# Designing a minibinder against a Lit family phage exclusion protein

The target is a phage exclusion protein of the Lit family, from Enterobacteriaceae.

Target sequence: METTDIVRKLFDGVVPERASEIESIANDYDAQFRLIADREGFNLDAGGFSAIQYTSRSMRQMWLFGYAGRQALHCYSSLIVLFKSFGTTLDINEINKIPDQAAEDEAFKSILDAVKDLSTAFHEDDFEWPVAIPDPEKGRPSDSERAAVYDLTCMATAYVFLHELKHVIFSAEGNAPEDPKDEEYLCDQFAKDMMISKIDQYAASSGYPPEKVREGANKFLI

Starting binder sequence: MRSEDEKFKFIFKIFLKIFVFFFSAFNDDGHDFDEEDVEQIVKIFMEKLDDDDDDDEDEIDERF

Here is the predicted structure of the unmutated complex.
Amino acid sequence: METTDIVRKLFDGVVPERASEIESIANDYDAQFRLIADREGFNLDAGGFSAIQYTSRSMRQMWLFGYAGRQALHCYSSLIVLFKSFGTTLDINEINKIPDQAAEDEAFKSILDAVKDLSTAFHEDDFEWPVAIPDPEKGRPSDSERAAVYDLTCMATAYVFLHELKHVIFSAEGNAPEDPKDEEYLCDQFAKDMMISKIDQYAASSGYPPEKVREGANKFLI
Amino acid sequence: MRSEDEKFKFIFKIFLKIFVFFFSAFNDDGHDFDEEDVEQIVKIFMEKLDDDDDDDEDEIDERF
């Protein structure tokens, strides 16, 4: 089974300058990115005995999470600013009262429904991919907006796998922090550190200043 | 160990943070998202995962 080839290709695309280093680290700890047989639910996490297990189903759900994130920002980012100007926070009941927001809110809900429908499908092949969402099997979209979502989804997916790899490293060394919140923080720091040069390159190619990239990365991961 | 909803919350929060970083950076309205802004959207996410329960606002264990 050549399941490591898929995750290797992900790292080659997202962090090409460090993909060999990541592979060396995984080999040093006998860590494996292991595609397992289809099963219900969402299966992507560090398992026992140095495995990071995932299913084809969970990878399809990761793609849906990418479009969910995009839709959430489309739907709520301006509303957060508005509600702060009145000294309040977002409330789903208040969102439904705002003119022309119900359709965007329902679009977000429909993507989340797709994630849950995929979780409960008897076989992943019984799930009908939503018509409104680009099918990842058709490759990177040609339009700039959907291509950006594709790229950011790949980056977020690589981040998740790096976060899980650090859990494996902690387990193998027997030196995980006692507080689970501290372990999660350090796993996020590991993923951030591995990806920082790619984040810088992507932001720079989009014209974004390096200082803001570093500020945003620190805010994002802390 | 984590429930499926907790796993979804963790993954969505990572996706949201990465997207907030890049889309907020390109946002010309000048708003800088912080952790509390992310948590507000994560709260809406969690509420919508439970939205098909007709009588459930925060009662996750309610049955039939």

All structures and binding outcomes here are computational predictions, and none has been measured.

## Step 1: K7I and F45N

In the binder's first helix, K7 lies against target F42 and forms a salt bridge with target D45. Binder F45, in the third helix, packs against the target's F65, F108 and L112.

The modelled interaction is about unchanged, so the starting sequence remains the working design. I7 only rests against D45, while N45 touches A72 and F108. Binder R2 picks up the salt bridge to D45, which may compensate.

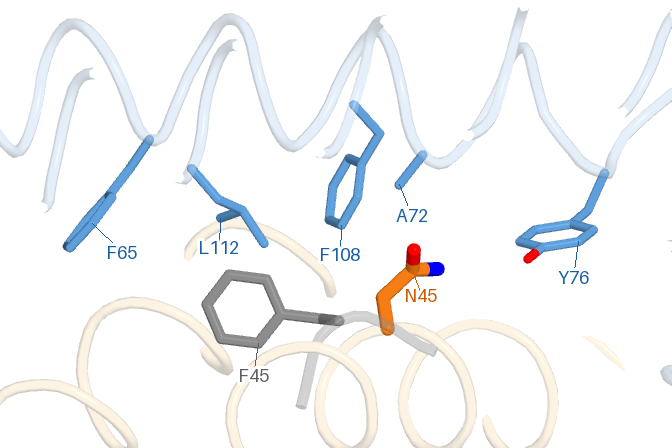
F45N among target F65, F108 and L112, with the old side chain gray, the new one orange and target residues blue. These views use one predicted model apiece and draw its polar contacts as dashes; some don't hold up in repeat predictions, and the text doesn't count them.

## Step 2: F12A and K17N

Both sit in the first helix, where F12 meets target F65, A68 and F108, and K17 leans on target F220.

Predicted binding holds level, and neither is kept. A12 just grazes F65, and N17 touches F220 and I222. Despite its contacts, the ring at position 12 appears dispensable.

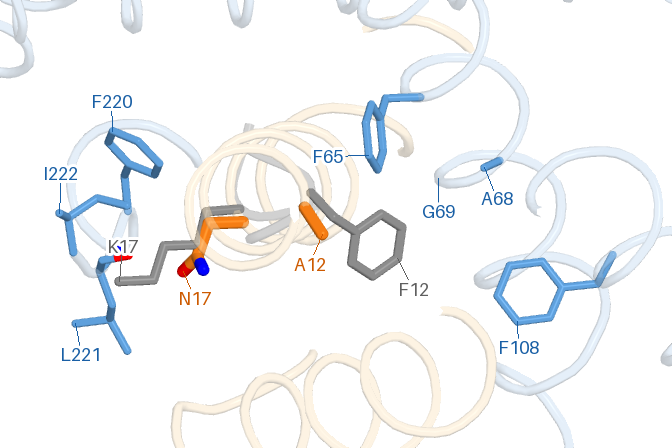
F12A and K17N with target F65, A68, F108 and F220.

## Step 3: F22R and D52E

Binder F22 occupies a hydrophobic patch of target L152, M155, I199 and Y202. D52, in the fourth helix, pairs with target K109 but sits near the like-charged D113.

The modelled interaction hardly moves, and the working design stays. R22 retains only L152, and E52 loses the salt bridge, so neither original side chain seems essential.

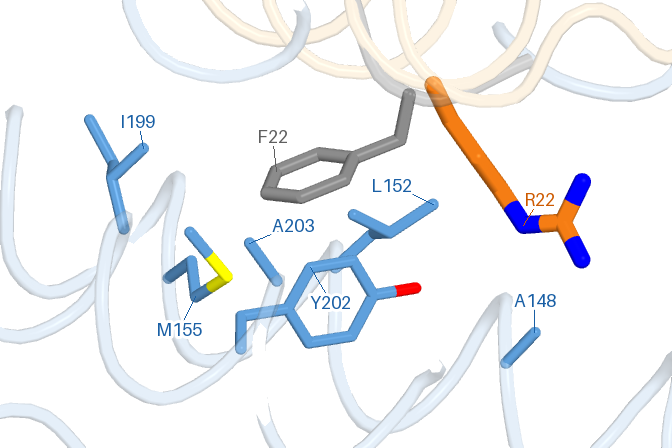
F22R beside target L152, M155, I199 and Y202.

## Step 4: F21Y and A25G

Late in the first helix, F21 rests on target V213, G216 and A217, while A25 brushes target Y208.

These make no real difference to predicted binding and are set aside. Y21 keeps the ring's contacts, adds I199 and hydrogen bonds to the V213 backbone. The new bond may simply repay the cost of taking a hydroxyl out of water.

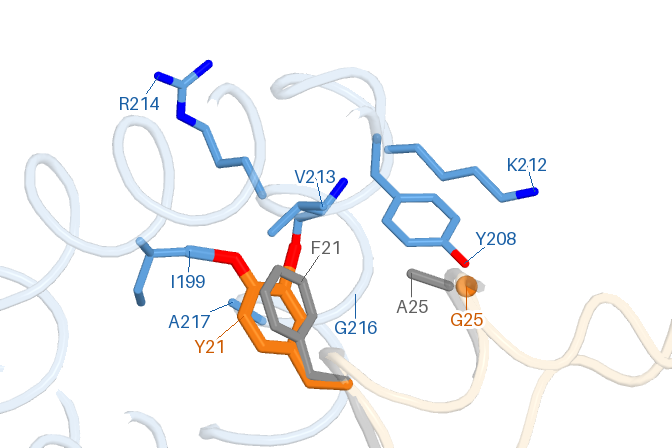
F21Y and A25G near target Y208, V213, G216 and A217.

## Step 5: E4D, F8Q, I11M and K48F

Binder E4 hydrogen bonds to target S119. F8 and I11 share target F42 and F65, with F8 also reaching V115 and I11 reaching M62 and V160. In the third helix, K48 lies across target F108, K109 and L112 and forms a salt bridge with D105.

The modelled interaction gets weaker, and all four are dropped. Q8 takes over the S119 bond from position 4 but packs less, and M11 loses M62. F48 reaches Y76 and I92 yet cannot pair with D105. The lost charge pair is a plausible cause, though it is not isolated.

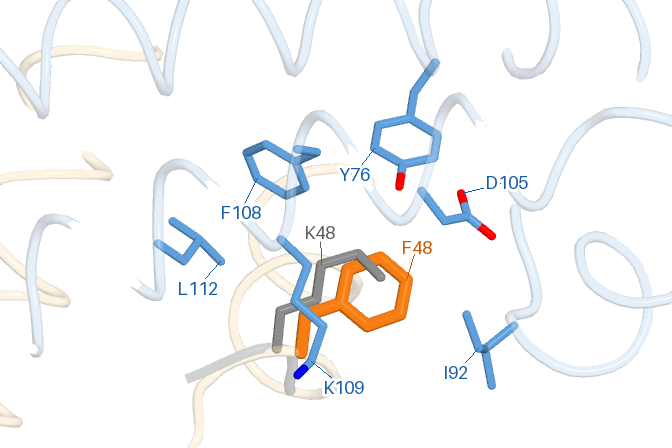
K48F with target Y76, I92, D105 and F108.

## Step 6: F8Q, F22G, H31S and F33L

Binder F8 covers target F42, F65 and V115, and F22 occupies the L152 patch. H31, in the second helix, touches target V81, and F33, in the following loop, meets target S77 and I80.

Predicted binding is much as before, so nothing carries forward. Q8 retains F42 and F65, L33 retains S77, and G22 and S31 make little or no contact. F8Q alone therefore seems unlikely to explain step 5.

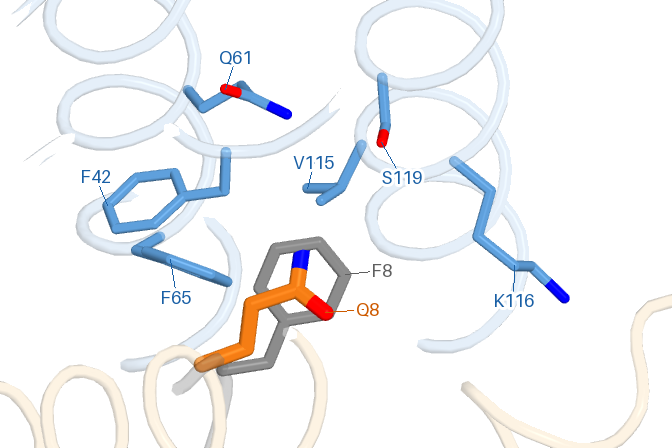
F8Q with target F42, F65 and V115.

## Step 7: K17M and F23M

Binder K17 contacts target F220, and F23 packs against target R70, L73 and L152.

The modelled interaction stays level, leaving the working design in place. M17 skims F220 and M23 holds only L152, suggesting that position 23 does not require a ring.

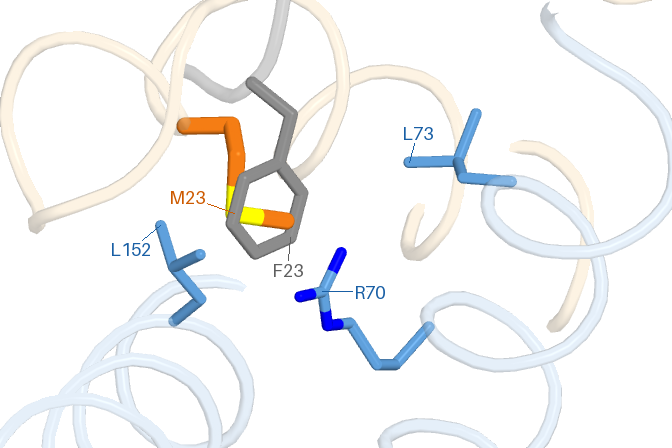
F23M beside target R70, L73 and L152.

## Step 8: R2A, F12Y, I14V and K17Y

Near the binder's N terminus, R2 pairs with target E184. F12 touches target F65, A68 and F108, I14 touches Y159 and V160, and K17 touches F220.

Here the modelled interaction gets much weaker, and the set is discarded. A2 and Y17 have no steady partner, V14 loses V160, and Y12 moves to F65 and L112. Since alanine was tolerated at 12, an awkwardly placed hydroxyl is more plausible there than lost packing, but any of the four could contribute.

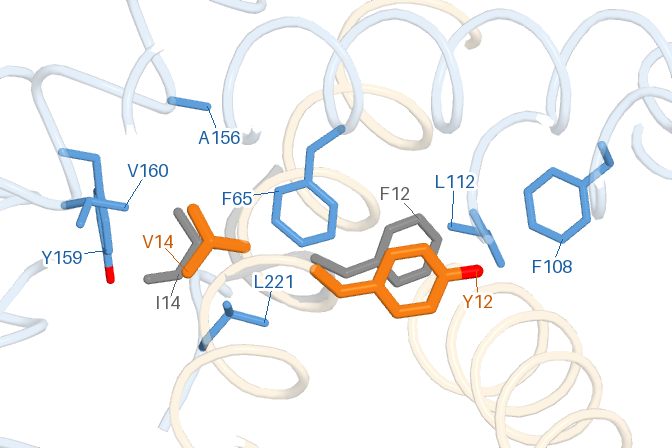
F12Y and I14V with target F65, F108, L112, Y159 and V160.

## Step 9: L16V and D50T

L16, midway along the first helix, touches target L73. D50, in the third, has no consistent partner.

Predicted binding is essentially the same, and neither is retained. Both new side chains stay clear of the target, so leucine's contact with L73 seems to matter little.

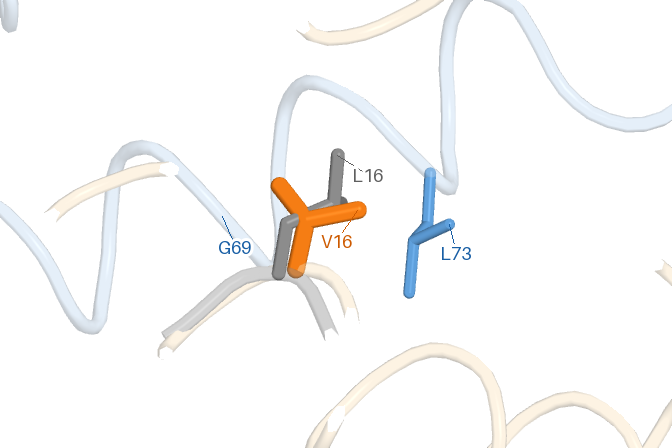
L16V near target G69 and L73.

## Step 10: F15Y, L16Y, A25Q and D32S

Binder F15 nestles among target M62, F65, G66, T153 and A156, and L16 meets L73. A25 and D32 only graze target Y208 and K219, respectively.

The modelled interaction neither gains nor loses, and the working design stands. Y15 adds a hydrogen bond to T157, Y16 adds one to S77, and Q25 packs against Y208. Losses elsewhere, including binder I11's contact with target M62, may offset these additions.

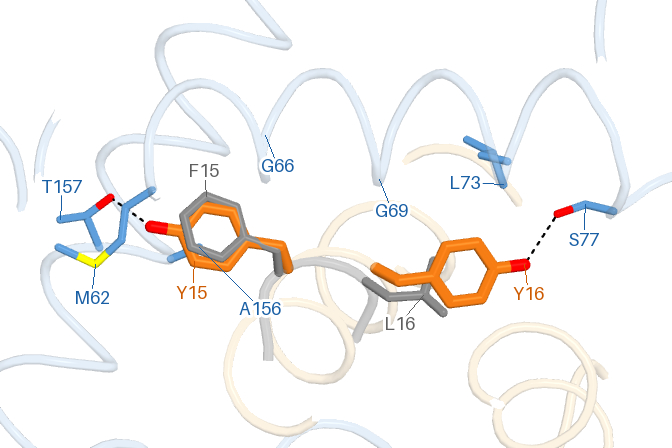
F15Y and L16Y with target M62, L73, S77 and T157.

## Step 11: F22G and G30Y

Binder F22 sits against target L152, M155, I199 and Y202, while G30, in the second helix, makes no steady contact.

The modelled interaction gets stronger, and this becomes the working design. Y30 packs on L73 and S77, the G22 backbone hydrogen bonds to Y202, and binder F23 gains target A148 and V149. F22G brought no gain within step 6, so the new ring, or the pairing, is the likelier explanation.

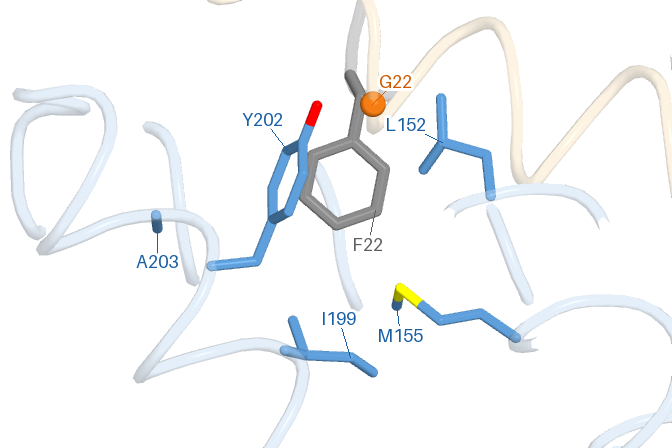
F22G with target L152, M155, I199 and Y202.

## Step 12: F8Q, I18A, F21K and H31S

In the new working design, F8 touches target F42, F65 and V115, I18 touches A156 and Y159, and F21 touches I199, Y202 and F220. Binder H31 meets target Y208 and bonds through its backbone to K219.

The modelled interaction weakens sharply as the binder shifts position, and the substitutions are dropped. K21 lands near the like-charged target K192, while A18 keeps its neighbors with a much smaller side chain. F8Q and H31S were tolerated earlier, so suspicion falls on lost hydrophobic bulk at 18 and 21 and on charge repulsion.

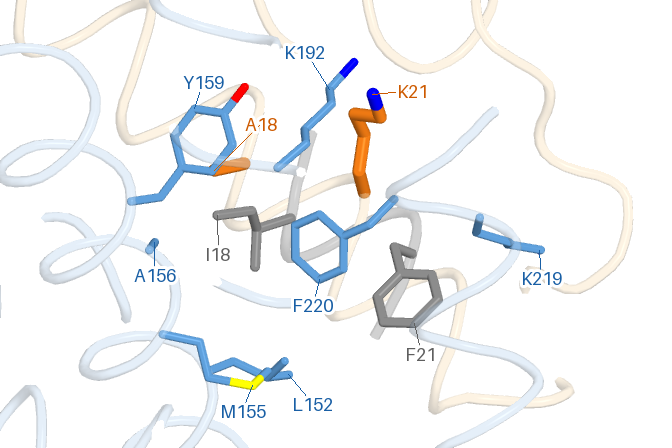
F21K and I18A with target A156, Y159, K192 and F220.

## Step 13: K7E, F15H, K17H and F21W

Binder K7 pairs with target D45, F15 sits by target M62 and F65, and K17 bonds to the target's I222 backbone. F21 lies against target I199, Y202 and F220.

There is no clear change in predicted binding, and none is adopted. E7 loses the salt bridge, while H15 and H17 bond to the backbones of M62 and F220. W21 spreads from L152 to A217, and this broader packing may balance the losses.

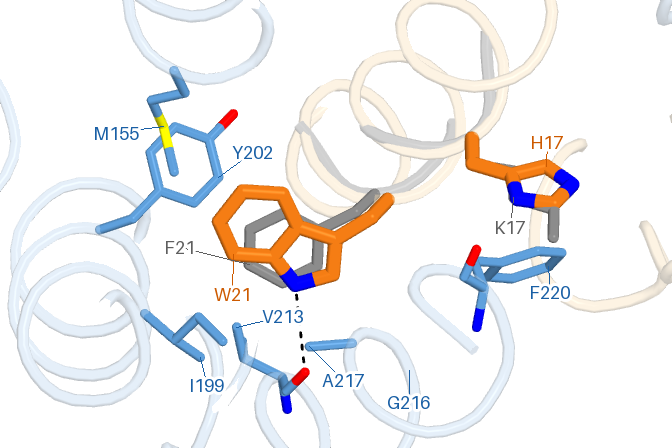
F21W and K17H with target M155, I199, Y202, V213 and F220.

## Step 14: L16G and I44V

Binder L16 touches target L73, and I44, in the third helix, touches target Y76.

A far weaker modelled interaction results, and the pair is discarded. G16 has no steady contact, V44 still reaches Y76, and binder F12 loses target A68 and G69. Valine at 16 also lost L73 without penalty, so glycine may instead be loosening the helix. A contribution from I44V remains possible.

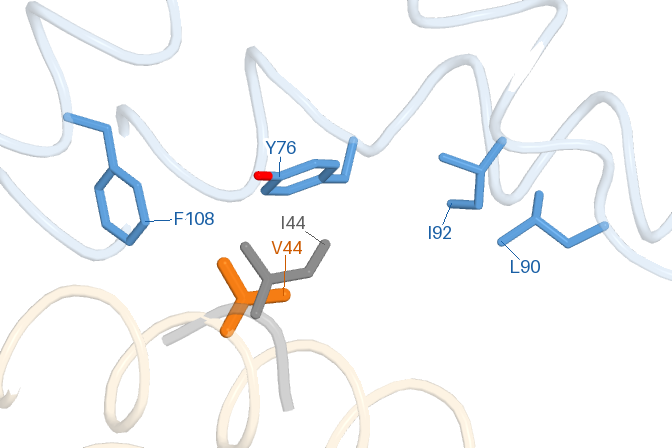
I44V with target Y76, L90, I92 and F108.

## Step 15: K7R, I18K, F19T and K48W

Binder K7 and K48 pair with target D45 and D105, respectively. I18 rests on target A156 and Y159, and F19 spans target G66, R70, V149, L152 and T153.

The modelled interaction gets much weaker and the binder is displaced, so the working design stays. R7 gains a salt bridge to E164, but T19 scarcely reaches the target, K18 loses A156, and W48 gives up D105. Stripping hydrophobic side chains from the first helix probably unseats it, though the effects cannot be separated.

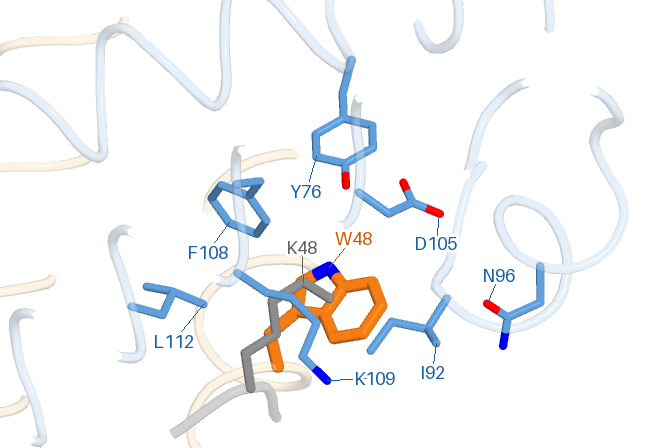
K48W with target I92, D105, F108 and K109.

## Step 16: K7Y, F10S, I44M and K48Y

Again K7 and K48 start from their salt bridges. Binder F10 packs against target H163, and I44 against target Y76.

The modelled interaction weakens, and these too are left behind. Y7 hydrogen bonds to L44 and E164, and M44 extends to L90 and I92, but S10 loses contact and Y48 loses D105. K7's salt bridge looked expendable before, making positions 10 and 48 stronger suspects.

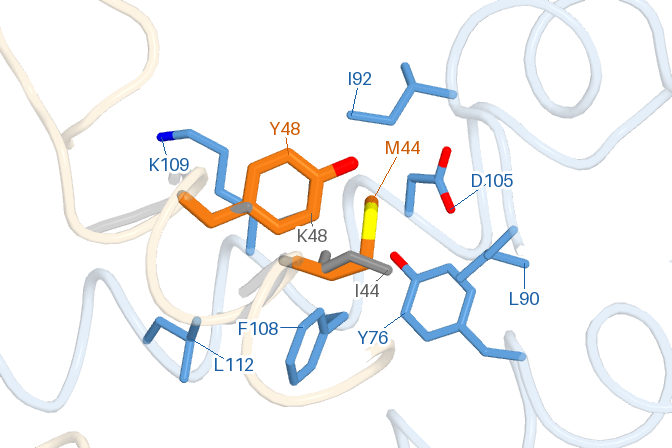
K48Y and I44M with target Y76, L90, I92, D105 and F108.

## Step 17: I11T, I14T, F23M and F33L

Binder I11 touches target F42, M62, F65 and V160, and I14 touches Y159 and V160. F23 meets target R70, A148, V149 and L152, while F33 meets S77, I80 and V81.

Together they make the modelled interaction stronger and give a new working design. The threonines, branched like isoleucine, keep most of the old contacts, and L33 retains S77 and I80. M23 trades R70 for L73 and E145, and binder F15 gains target T157. Smaller or more flexible side chains may let the helix settle better, but no single substitution can take the credit.

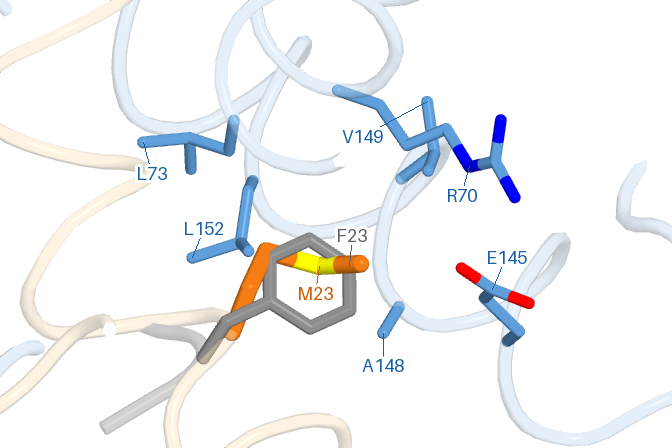
F23M with target L73, E145, A148, V149 and L152.

## Step 18: K17Y, H31L, D32Y and K48P

Binder K17 contacts target F220, H31 meets target Y208 and K212, and D32 brushes V81 and K84. K48 still pairs with target D105 across F108, K109 and L112.

The modelled interaction becomes far weaker, and the set is dropped. P48 loses its contacts and probably distorts the third helix, while L31 only skims Y208. Y17 still touches F220, although this substitution also accompanied the large loss in step 8.

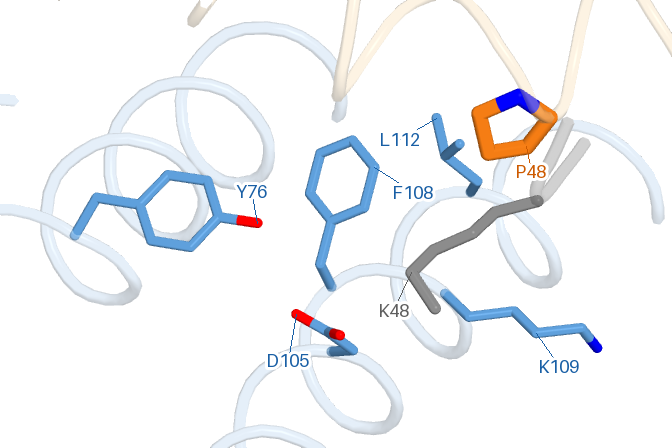
K48P with target D105, F108, K109 and L112.

## The final design

The best design comes from step 17 and carries I11T, I14T, F22G, F23M, G30Y and F33L. Its modelled interaction is much stronger than the starting design's, and its interface is predicted with confidence.

Final binder sequence: MRSEDEKFKFTFKTFLKIFVFGMSAFNDDYHDLDEEDVEQIVKIFMEKLDDDDDDDEDEIDERF

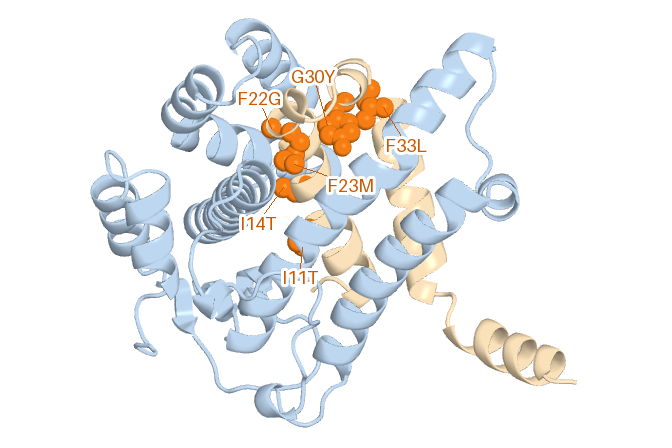
The final complex, with the target pale blue, the binder pale orange and side chains that differ from the start as orange spheres.

## What the predictions favor

The predictions favor a first helix with a largely hydrophobic face, running from target F42 and F65 past A156 and Y159 to L152. Binder F15, I18, F19 and F21 appear to carry its center. Other rings are tolerated at 15 and 21, whereas small or charged replacements at 18, 19 and 21 accompany large losses. Threonine fits at 11 and 14, and glycine at 22 with methionine at 23 suits the far end.

Beyond that helix, the models favor tyrosine at binder position 30 against target L73 and S77, and accept leucine at 33 against I80. In the third helix, they favor keeping I44 against target Y76 and K48 paired with target D105. Every design that replaces either is predicted to bind more weakly, although neither is changed alone.

The substitutions to avoid, on this evidence, are glycine at 16, proline at 48, tyrosine at 17 and a positive charge near target K192. Extra hydrogen bonds or larger rings do not reliably strengthen predicted binding.